# Reshaping a minibinder against a ketosteroid isomerase homolog

A proline sits in a loop of this target, a ketosteroid isomerase homolog from Actinomycetes, offering its nonpolar ring to a binding partner. Our 66-residue minibinder starts out covering that proline and reaching across to a helix and a neighboring strand. All structures and binding effects here come from computation, and the predictions may be mistaken.

Target sequence: MRTPLGTAEAMLTAVIDKNVDGVLETFSPAADAYVFLEGPRWTNRGGDRIAEGWHAYFRSPAGITAFRWVEGPFVFESDTLAQVCGVIDYDIVGDGKAGRLRMRMTWLVRRENGEWRIVHEHGSQPLEDPYGAGDWWPEGAVPLS

Starting binder: GVVVRTSRVDTREDLREAYREGLELYREAAEEAGDEDGETTFMFAHLFRAFDGDEMHLMVIVYSPR

Predicted starting complex, target first:
């Protein structure tokens, strides 16, 4: 049986393994599941919409090849709801490029029929860094001028 | 189909332009698919530091089921 942290990490491992069924197994199929994405349709609600997004991602040449916690993981857990969050570095590939991106990640998981399922996922990167802190970027990152 | 565009971004203006280009790709894909509300067209974006060259890039991925 997975823990809340184990659920988030199983999702990431399935993404690395390009196992869409494994990814979707970690997500709630419920209509109230809710995910933020980058792009014009920046919110996605419901298990079906979320599943369509993961299928679309896996049909693309993009991929994640590794993840590493940079800060956290931090887990805040009750009987039926838990939050897993922190800062993650991902190794990525696609379009003839390979590199590293850093993302603040939050997963909310809900106990459903004896299993923890992701009901919310939020990841963010800075578009700009107006404070000059720089800790959002992989090591050596510089605020854009 | 799937369209991927990766742009080197050295300035804030480069990043804004890269996202603007991504939006145009999204709009074109949605129009070709007859998906005016963007219900089956997806855009994903990865802002990353390349291992080779240590430069920042924005990779935009646009998918439509057409």
């Amino acid at each position: 049986m997975r823990t809340p942290l184990g659920t988030a990490e199983a999702m990431l491992t399935a993404v690395i393994d390009k196992n869409v069924d494994g990814v979707l197994e970690t997500f709630s199929p419920a209509a109230d599941a809710y995910v933020f994405l980058e792009g014009p349709r920046w919110t996605n609600r419901g298990g079906d919409r979320i599943a369509e997004g993961w299928h679309a991602y896996f049909r693309s040449p993009a991929g994640i090849t590794a993840f590493r916690w940079v800060e956290g993981p931090f887990v805040f857990e009750s009987d039926t709801l838990a939050q897993v969050c922190g800062v993650i570095d991902y190794d990525i590939v696609g379009d003839g490029k390979a590199g590293r991106l850093r993302m603040r990640m939050t997963w909310l998981v809900r106990r459903e029929n004896g299993e923890w399922r992701i009901v919310h996922e939020h990841g963010s990167q800075p578009l700009e860094d107006p404070y000059g802190a720089g800790d959002w970027w992989p090591e050596g990152a510089v605020p854009l001028s | 189909g799937v369209v991927v565009r990766t742009s080197r971004v050295d300035t804030r203006e480069d990043l804004r332009e890269a996202y603007r280009e991504g939006l145009e790709l999204y709009r074109e894909a949605a129009e070709e698919a007859g998906d005016e509300d963007g219900e089956t067209t997806f855009m994903f974006a990865h802002l990353f530091r390349a291992f080779d060259g240590d430069e920042m890039h924005l990779m935009v991925i646009v998918y439509s089921p057409r």

The binder's second strand runs through the site: F42 and F44 lie against the target's helix, M43 touches target P40, and H46 and F48 meet target L101. Each round applies substitutions chosen by a script to the current lead, the best design so far.

## Round 1: R to L at position 12, F to L at position 42

Problem: What happens with leucines in the binder's helix and second strand?

Solution: With R to L at position 12 and F to L at position 42, the modelled interaction gets weaker. F42 lies across target R49, E52, G53 and A56, which the smaller leucine only grazes. L12 keeps target E128 but lets go of L144. Lost packing is a plausible cause, though either substitution could be responsible.

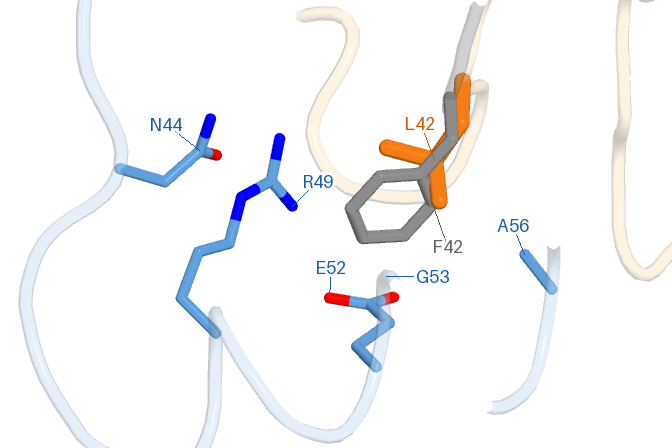
F to L at binder position 42 near target R49, E52, G53 and A56, with the old side chain gray, the new one orange and the target blue. The close-ups each come from a single predicted structure, whose polar contacts are dashed; only those that persist from model to model count as bonds in the text.

## Round 2: F to D at position 51

Problem: How does a binder loop respond when an aromatic ring becomes an acid?

Solution: F to D at position 51 is predicted to be advantageous, and this design becomes the current lead. Aspartate gives up the ring's contacts with target D91, G99 and R100 but keeps the backbone pairing with A98. Elsewhere, binder Y19 and M43 gain hydrogen bonds to the backbone of target E38 and P40, respectively. Perhaps a small polar residue lets the whole binder settle better.

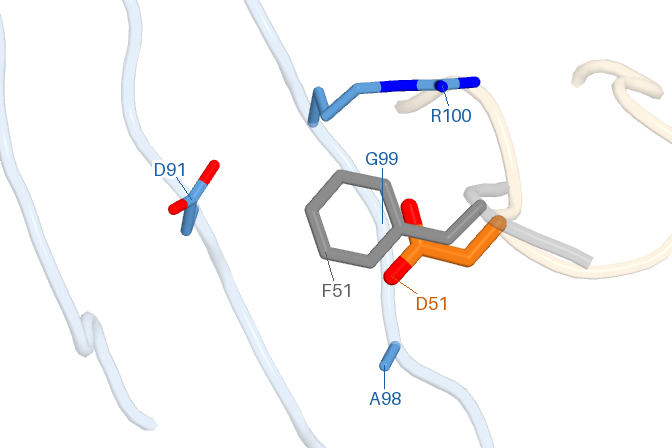
F to D at binder position 51, with target D91, A98, G99 and R100.

## Round 3: F to N at position 44, Y to F at position 63

Problem: What if the second strand gains an amide while the third loses a hydroxyl?

Solution: Together, F to N at position 44 and Y to F at position 63 are expected to hurt. N44 hydrogen-bonds to the backbone of target E38 but abandons G53, A56 and Y57. F63 cannot make the tyrosine's hydrogen bond to target R59. Both loosen the binder's contact with the target's helix, which may explain the result.

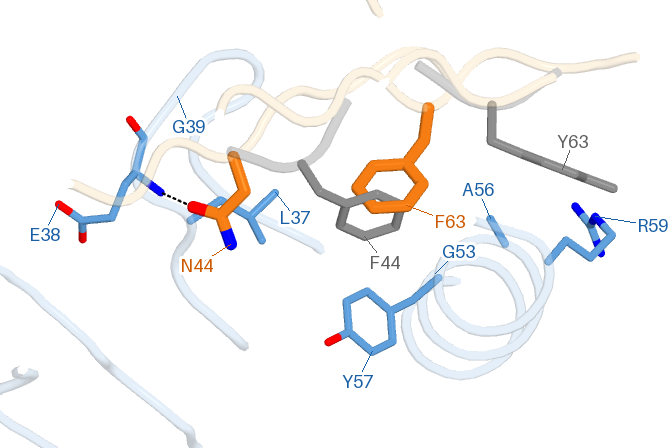
F to N at binder position 44 and Y to F at position 63, with target L37, E38, G53, A56, Y57 and R59.

## Round 4: R to L at position 49

Problem: Binder R49, on the second strand, sits near another positive charge, target R100. What does leucine do here?

Solution: R to L at position 49 gives what is expected to be a weaker binder. Leucine removes the like charge, keeps the backbone pairing with R100 and touches target A141. However, binder Y19 and M43 lose their hydrogen bonds to the target's proline loop, so the cost may arise at a distance.

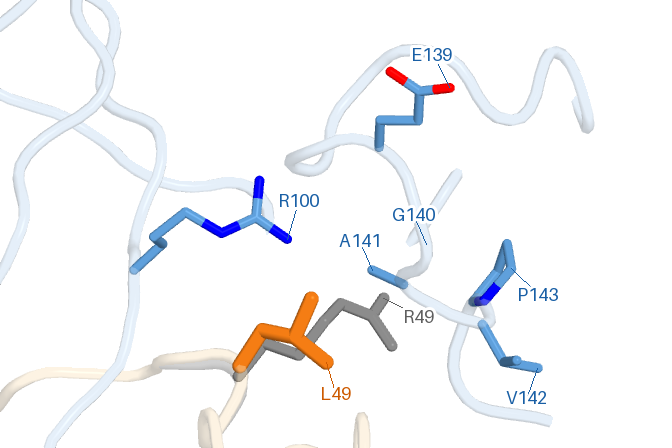
R to L at binder position 49, with target R100 and A141.

## Round 5: H to F at position 46

Problem: Does it matter which ring occupies the middle of the binder's second strand?

Solution: H to F at position 46 is predicted to be damaging. Histidine hydrogen-bonds to target Y57 while resting against Y57, I92 and L101. Phenylalanine has no ring nitrogen to make that bond, and it also loses I92. This spot seems to favor a ring with a polar edge.

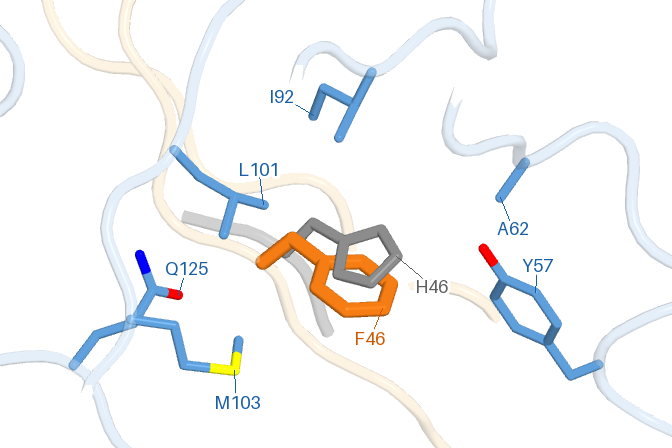
H to F at binder position 46, with target Y57, I92 and L101.

## Round 6: D to E at position 52

Problem: What does lengthening an acidic side chain in a binder loop do?

Solution: D to E at position 52 is predicted to be tolerated, with about the same result, so the current lead stays. Aspartate only brushes target K97, and glutamate finds no lasting partner. The position probably contributes little to the interface.

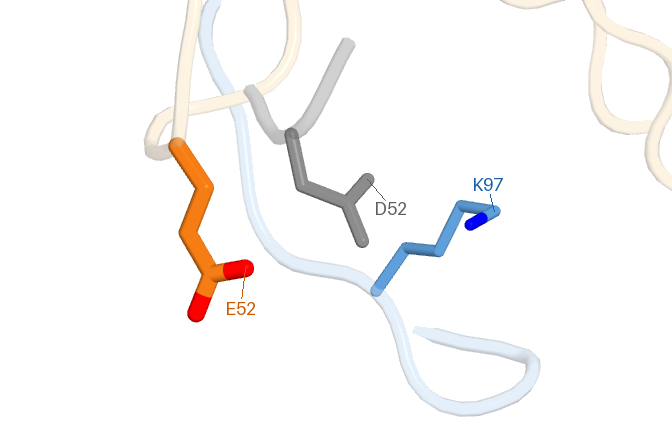
D to E at binder position 52, with target K97.

## Round 7: R to H at position 12, L to Y at position 47

Problem: How do new rings in the binder's helix and second strand fare?

Solution: The modelled interaction gets stronger with R to H at position 12 and L to Y at position 47, and both carry forward in the current lead. Y47 keeps the backbone hydrogen bond to target Q125 and rests against that residue, whereas leucine leaned on V142. H12 surrenders a salt bridge to target E128 and backbone pairing with S145, and hardly reaches L127. The tyrosine's broad face may help, but neither substitution is tested alone.

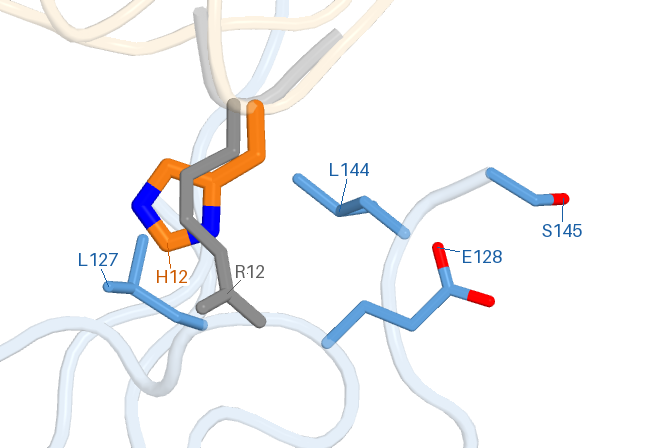
R to H at binder position 12, with target L127, E128, L144 and S145.

## Round 8: L to I at position 23, Y to N at position 26

Problem: What follows from changing the binder helix where it meets target P40?

Solution: L to I at position 23 with Y to N at position 26 is expected to make a weaker binder. Both new residues still touch P40, but binder T6, Y19 and G38 lose hydrogen bonds to the target. Isoleucine and asparagine generally favor helices less than the residues they replace, so a subtle shift in the helix is one possible cause.

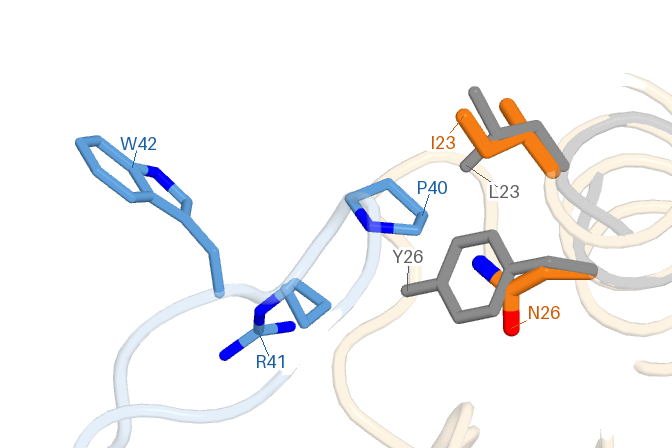
L to I at binder position 23 and Y to N at position 26, with target P40, R41 and W42.

## Round 9: M to Q at position 59

Problem: How does a polar side chain of similar length behave on the binder's third strand?

Solution: M to Q at position 59 is predicted to be severely damaging. Methionine lies against target G94, while glutamine hydrogen-bonds to its backbone instead. Next door, binder T6 loses its backbone hydrogen bond to target D95. Glycine leaves a flat surface, which may suit a flexible nonpolar chain better than an amide.

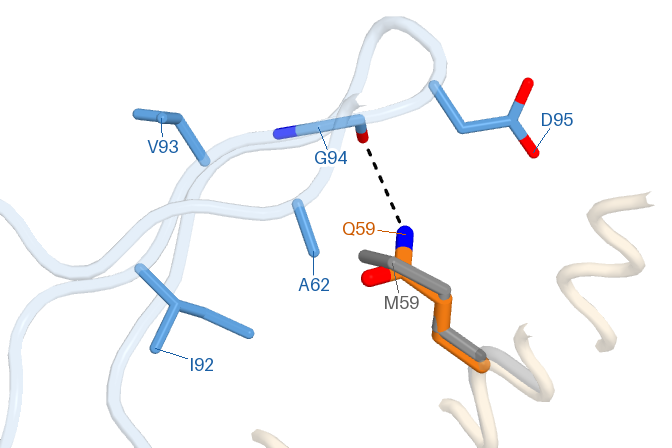
M to Q at binder position 59, with target A62, I92, G94 and D95.

## Round 10: E to V at position 39, Y to F at position 47

Problem: What is the effect of making a binder loop and the second strand less polar?

Solution: Combining E to V at position 39 with Y to F at position 47 is expected to hurt. V39 keeps the backbone hydrogen bond to target R49 but cannot form the salt bridge to target R41. F47 retains target Q125 and adds W137 and L144. The extra packing apparently fails to offset the losses, which include binder Y19's hydrogen bond to target E38.

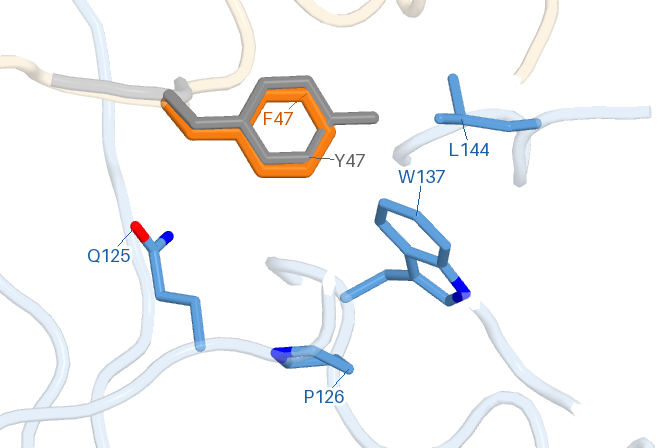
Y to F at binder position 47, with target Q125, W137 and L144.

## Round 11: E to N at position 39, I to T at position 61

Problem: How do small, neutral polar residues fare in the binder's loop and third strand?

Solution: After E to N at position 39 and I to T at position 61, the modelled interaction gets weaker. Like valine, asparagine keeps the backbone bond to target R49 and loses the salt bridge to R41. T61 touches target S60 in place of A62. The two rounds suggest that an acid is useful at 39, although neither isolates it.

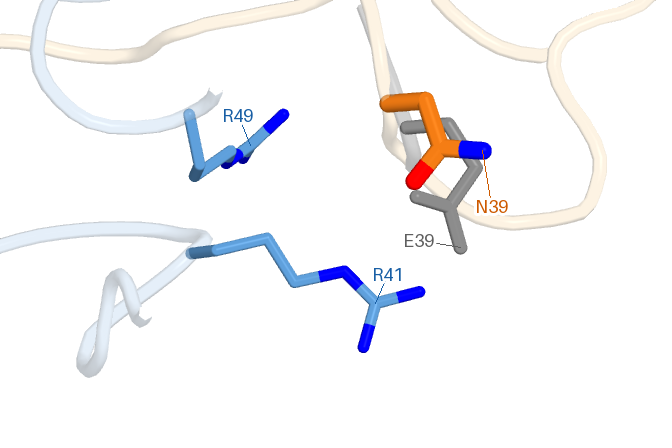
E to N at binder position 39, with target R41 and R49.

## Round 12: D to W at position 37

Problem: What does a bulky ring do at the fringe of the interface?

Solution: D to W at position 37 is predicted to be damaging. In this binder loop, aspartate scarcely touches target R41. Tryptophan adds a backbone hydrogen bond to it, but binder E39 loses its salt bridge to the same arginine. That may be a poor exchange, especially since the ring finds nothing to rest on.

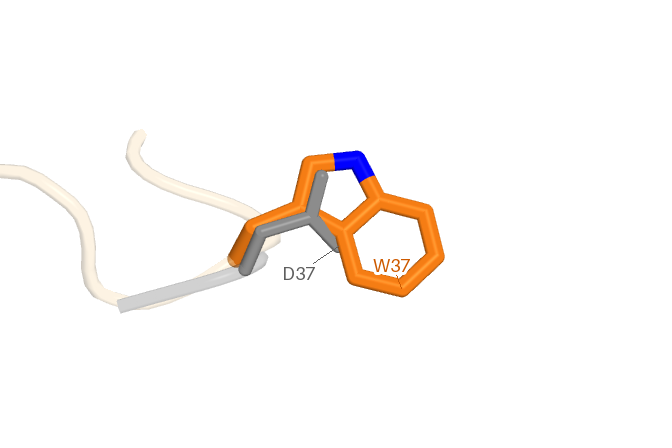
D to W at binder position 37, with no target residue near enough to be drawn.

## Round 13: R to S at position 49

Problem: What about a small polar residue opposite target R100?

Solution: R to S at position 49 is expected to yield a weaker binder. The backbone pairing with R100 survives and the like charge disappears, with no other contact changes to explain the result. Since leucine also falls short, arginine may offer something that the contacts do not reveal.

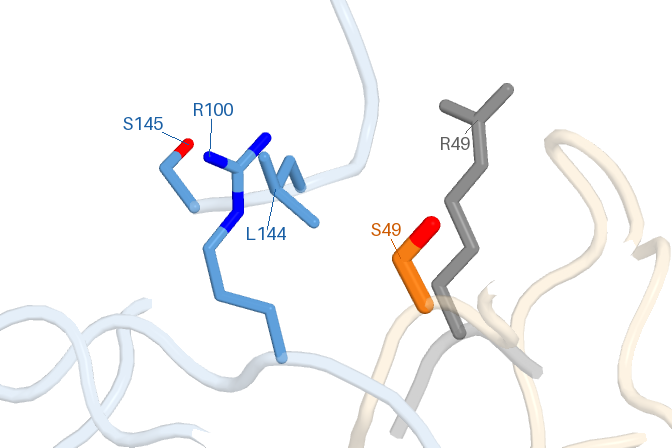
R to S at binder position 49, with target R100, L144 and S145.

## Round 14: Y to F at position 19, R to Q at position 49

Problem: What if the binder's helix loses a hydroxyl while position 49 takes an amide?

Solution: The pairing of Y to F at position 19 and R to Q at position 49 is expected to hurt. Y19 hydrogen-bonds to target W42 and the backbone of E38, whereas F19 makes neither bond and only skims E38. Q49 adds a hydrogen bond to target R100. The missing hydroxyl is a suspect, but the other replacements at 49 are predicted to hurt on their own.

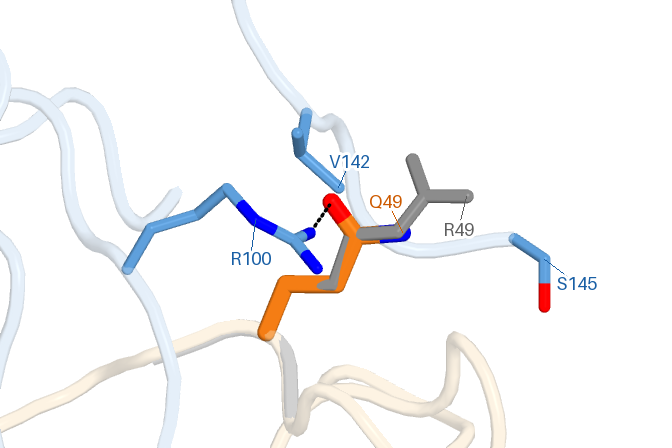
R to Q at binder position 49, with target R100, V142 and S145.

## Round 15: M to R at position 43

Problem: How does a charge on the binder's second strand suit the target's proline loop?

Solution: With M to R at position 43, the modelled interaction gets much weaker. Methionine covers target G39 and P40, while arginine keeps only P40, and binder Y19 loses its hydrogen bond to target E38. Arginine forms no salt bridge here, so its charge and bulk probably fit this surface poorly.

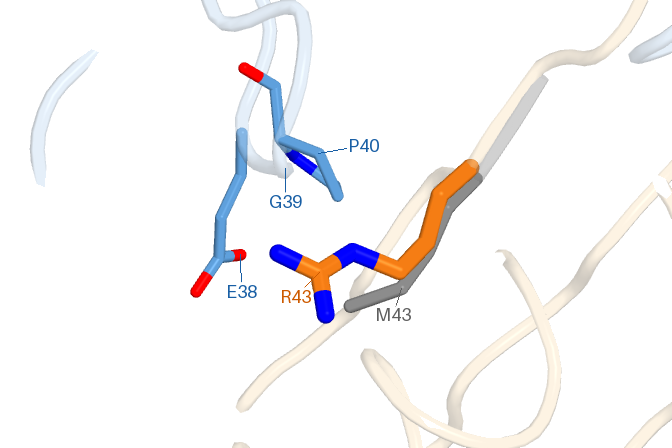
M to R at binder position 43, with target E38, G39 and P40.

## Round 16: M to F at positions 43 and 59

Problem: What happens when these binder methionines become aromatic?

Solution: M to F at both position 43 and position 59 is expected to produce a far weaker binder. F43 still covers target G39 and P40, and F59 spreads from G94 onto A62 and D95. Yet binder T6 loses its backbone bond to D95, and Y19 its bond to target E38. One or both rigid rings may push the partners out of alignment, so nonpolar character alone seems insufficient.

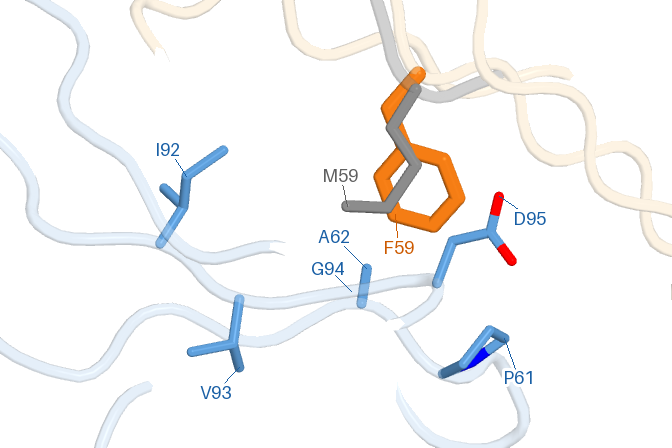
M to F at binder position 59, with target A62, G94 and D95.

## Round 17: Y to F at position 26

Problem: What does the hydroxyl on this binder helix residue contribute?

Solution: Y to F at position 26 is predicted to be damaging. Either ring rests on target P40, but with phenylalanine, binder G38 loses its backbone bond to target R49 and binder E39 its salt bridge to target R41. The G38 bond also vanishes in the design carrying N26, hinting that tyrosine helps position that binder loop.

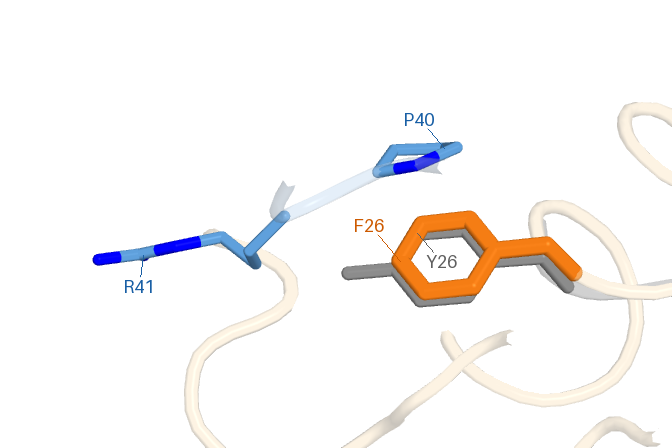
Y to F at binder position 26, with target P40 and R41.

## The final design

The best design comes from round 7 and carries F to D at position 51, R to H at position 12 and L to Y at position 47. It is expected to be a stronger binder than the starting design, and its interface is predicted with confidence.

Final binder: GVVVRTSRVDTHEDLREAYREGLELYREAAEEAGDEDGETTFMFAHYFRADDGDEMHLMVIVYSPR

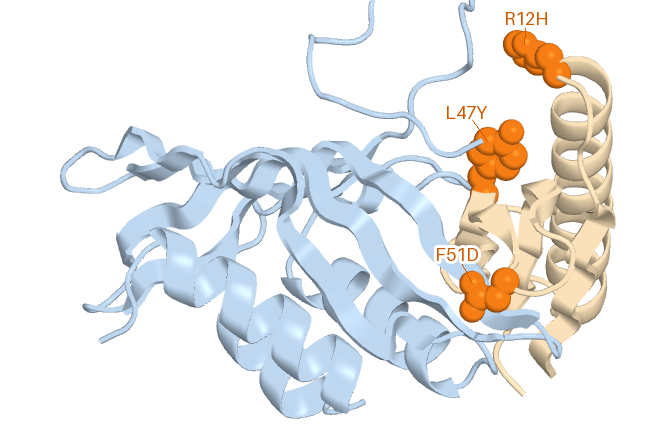
The whole final complex, with the target pale blue, the binder pale orange and the side chains that differ from the start as orange spheres.

## What this target wants

The predictions favor a binder whose second strand carries the interface. That means aromatic rings at 42 and 44 against the target's helix, histidine at 46 to hydrogen-bond with target Y57, and backbone bonds from 47, 49 and 51 to target Q125, R100 and A98. F48 covers target I92 and L101, though it is never varied. Aspartate is preferred to phenylalanine at 51, and the combination of H12 and Y47 is favored.

Flexible, nonpolar methionines at binder positions 43 and 59 suit the surfaces at target P40 and G94, and replacing them brings the largest predicted losses. Around the proline loop, the models favor binder Y26 and, less certainly, Y19 and an acid at 39 facing target R41.

They argue against polar or charged residues at 43 and 59, phenylalanine at both together, and tryptophan at 37. They also favor keeping binder R49 despite the like charge nearby. On this target, a new local contact often comes with a lost one elsewhere, so judge each substitution across the whole interface.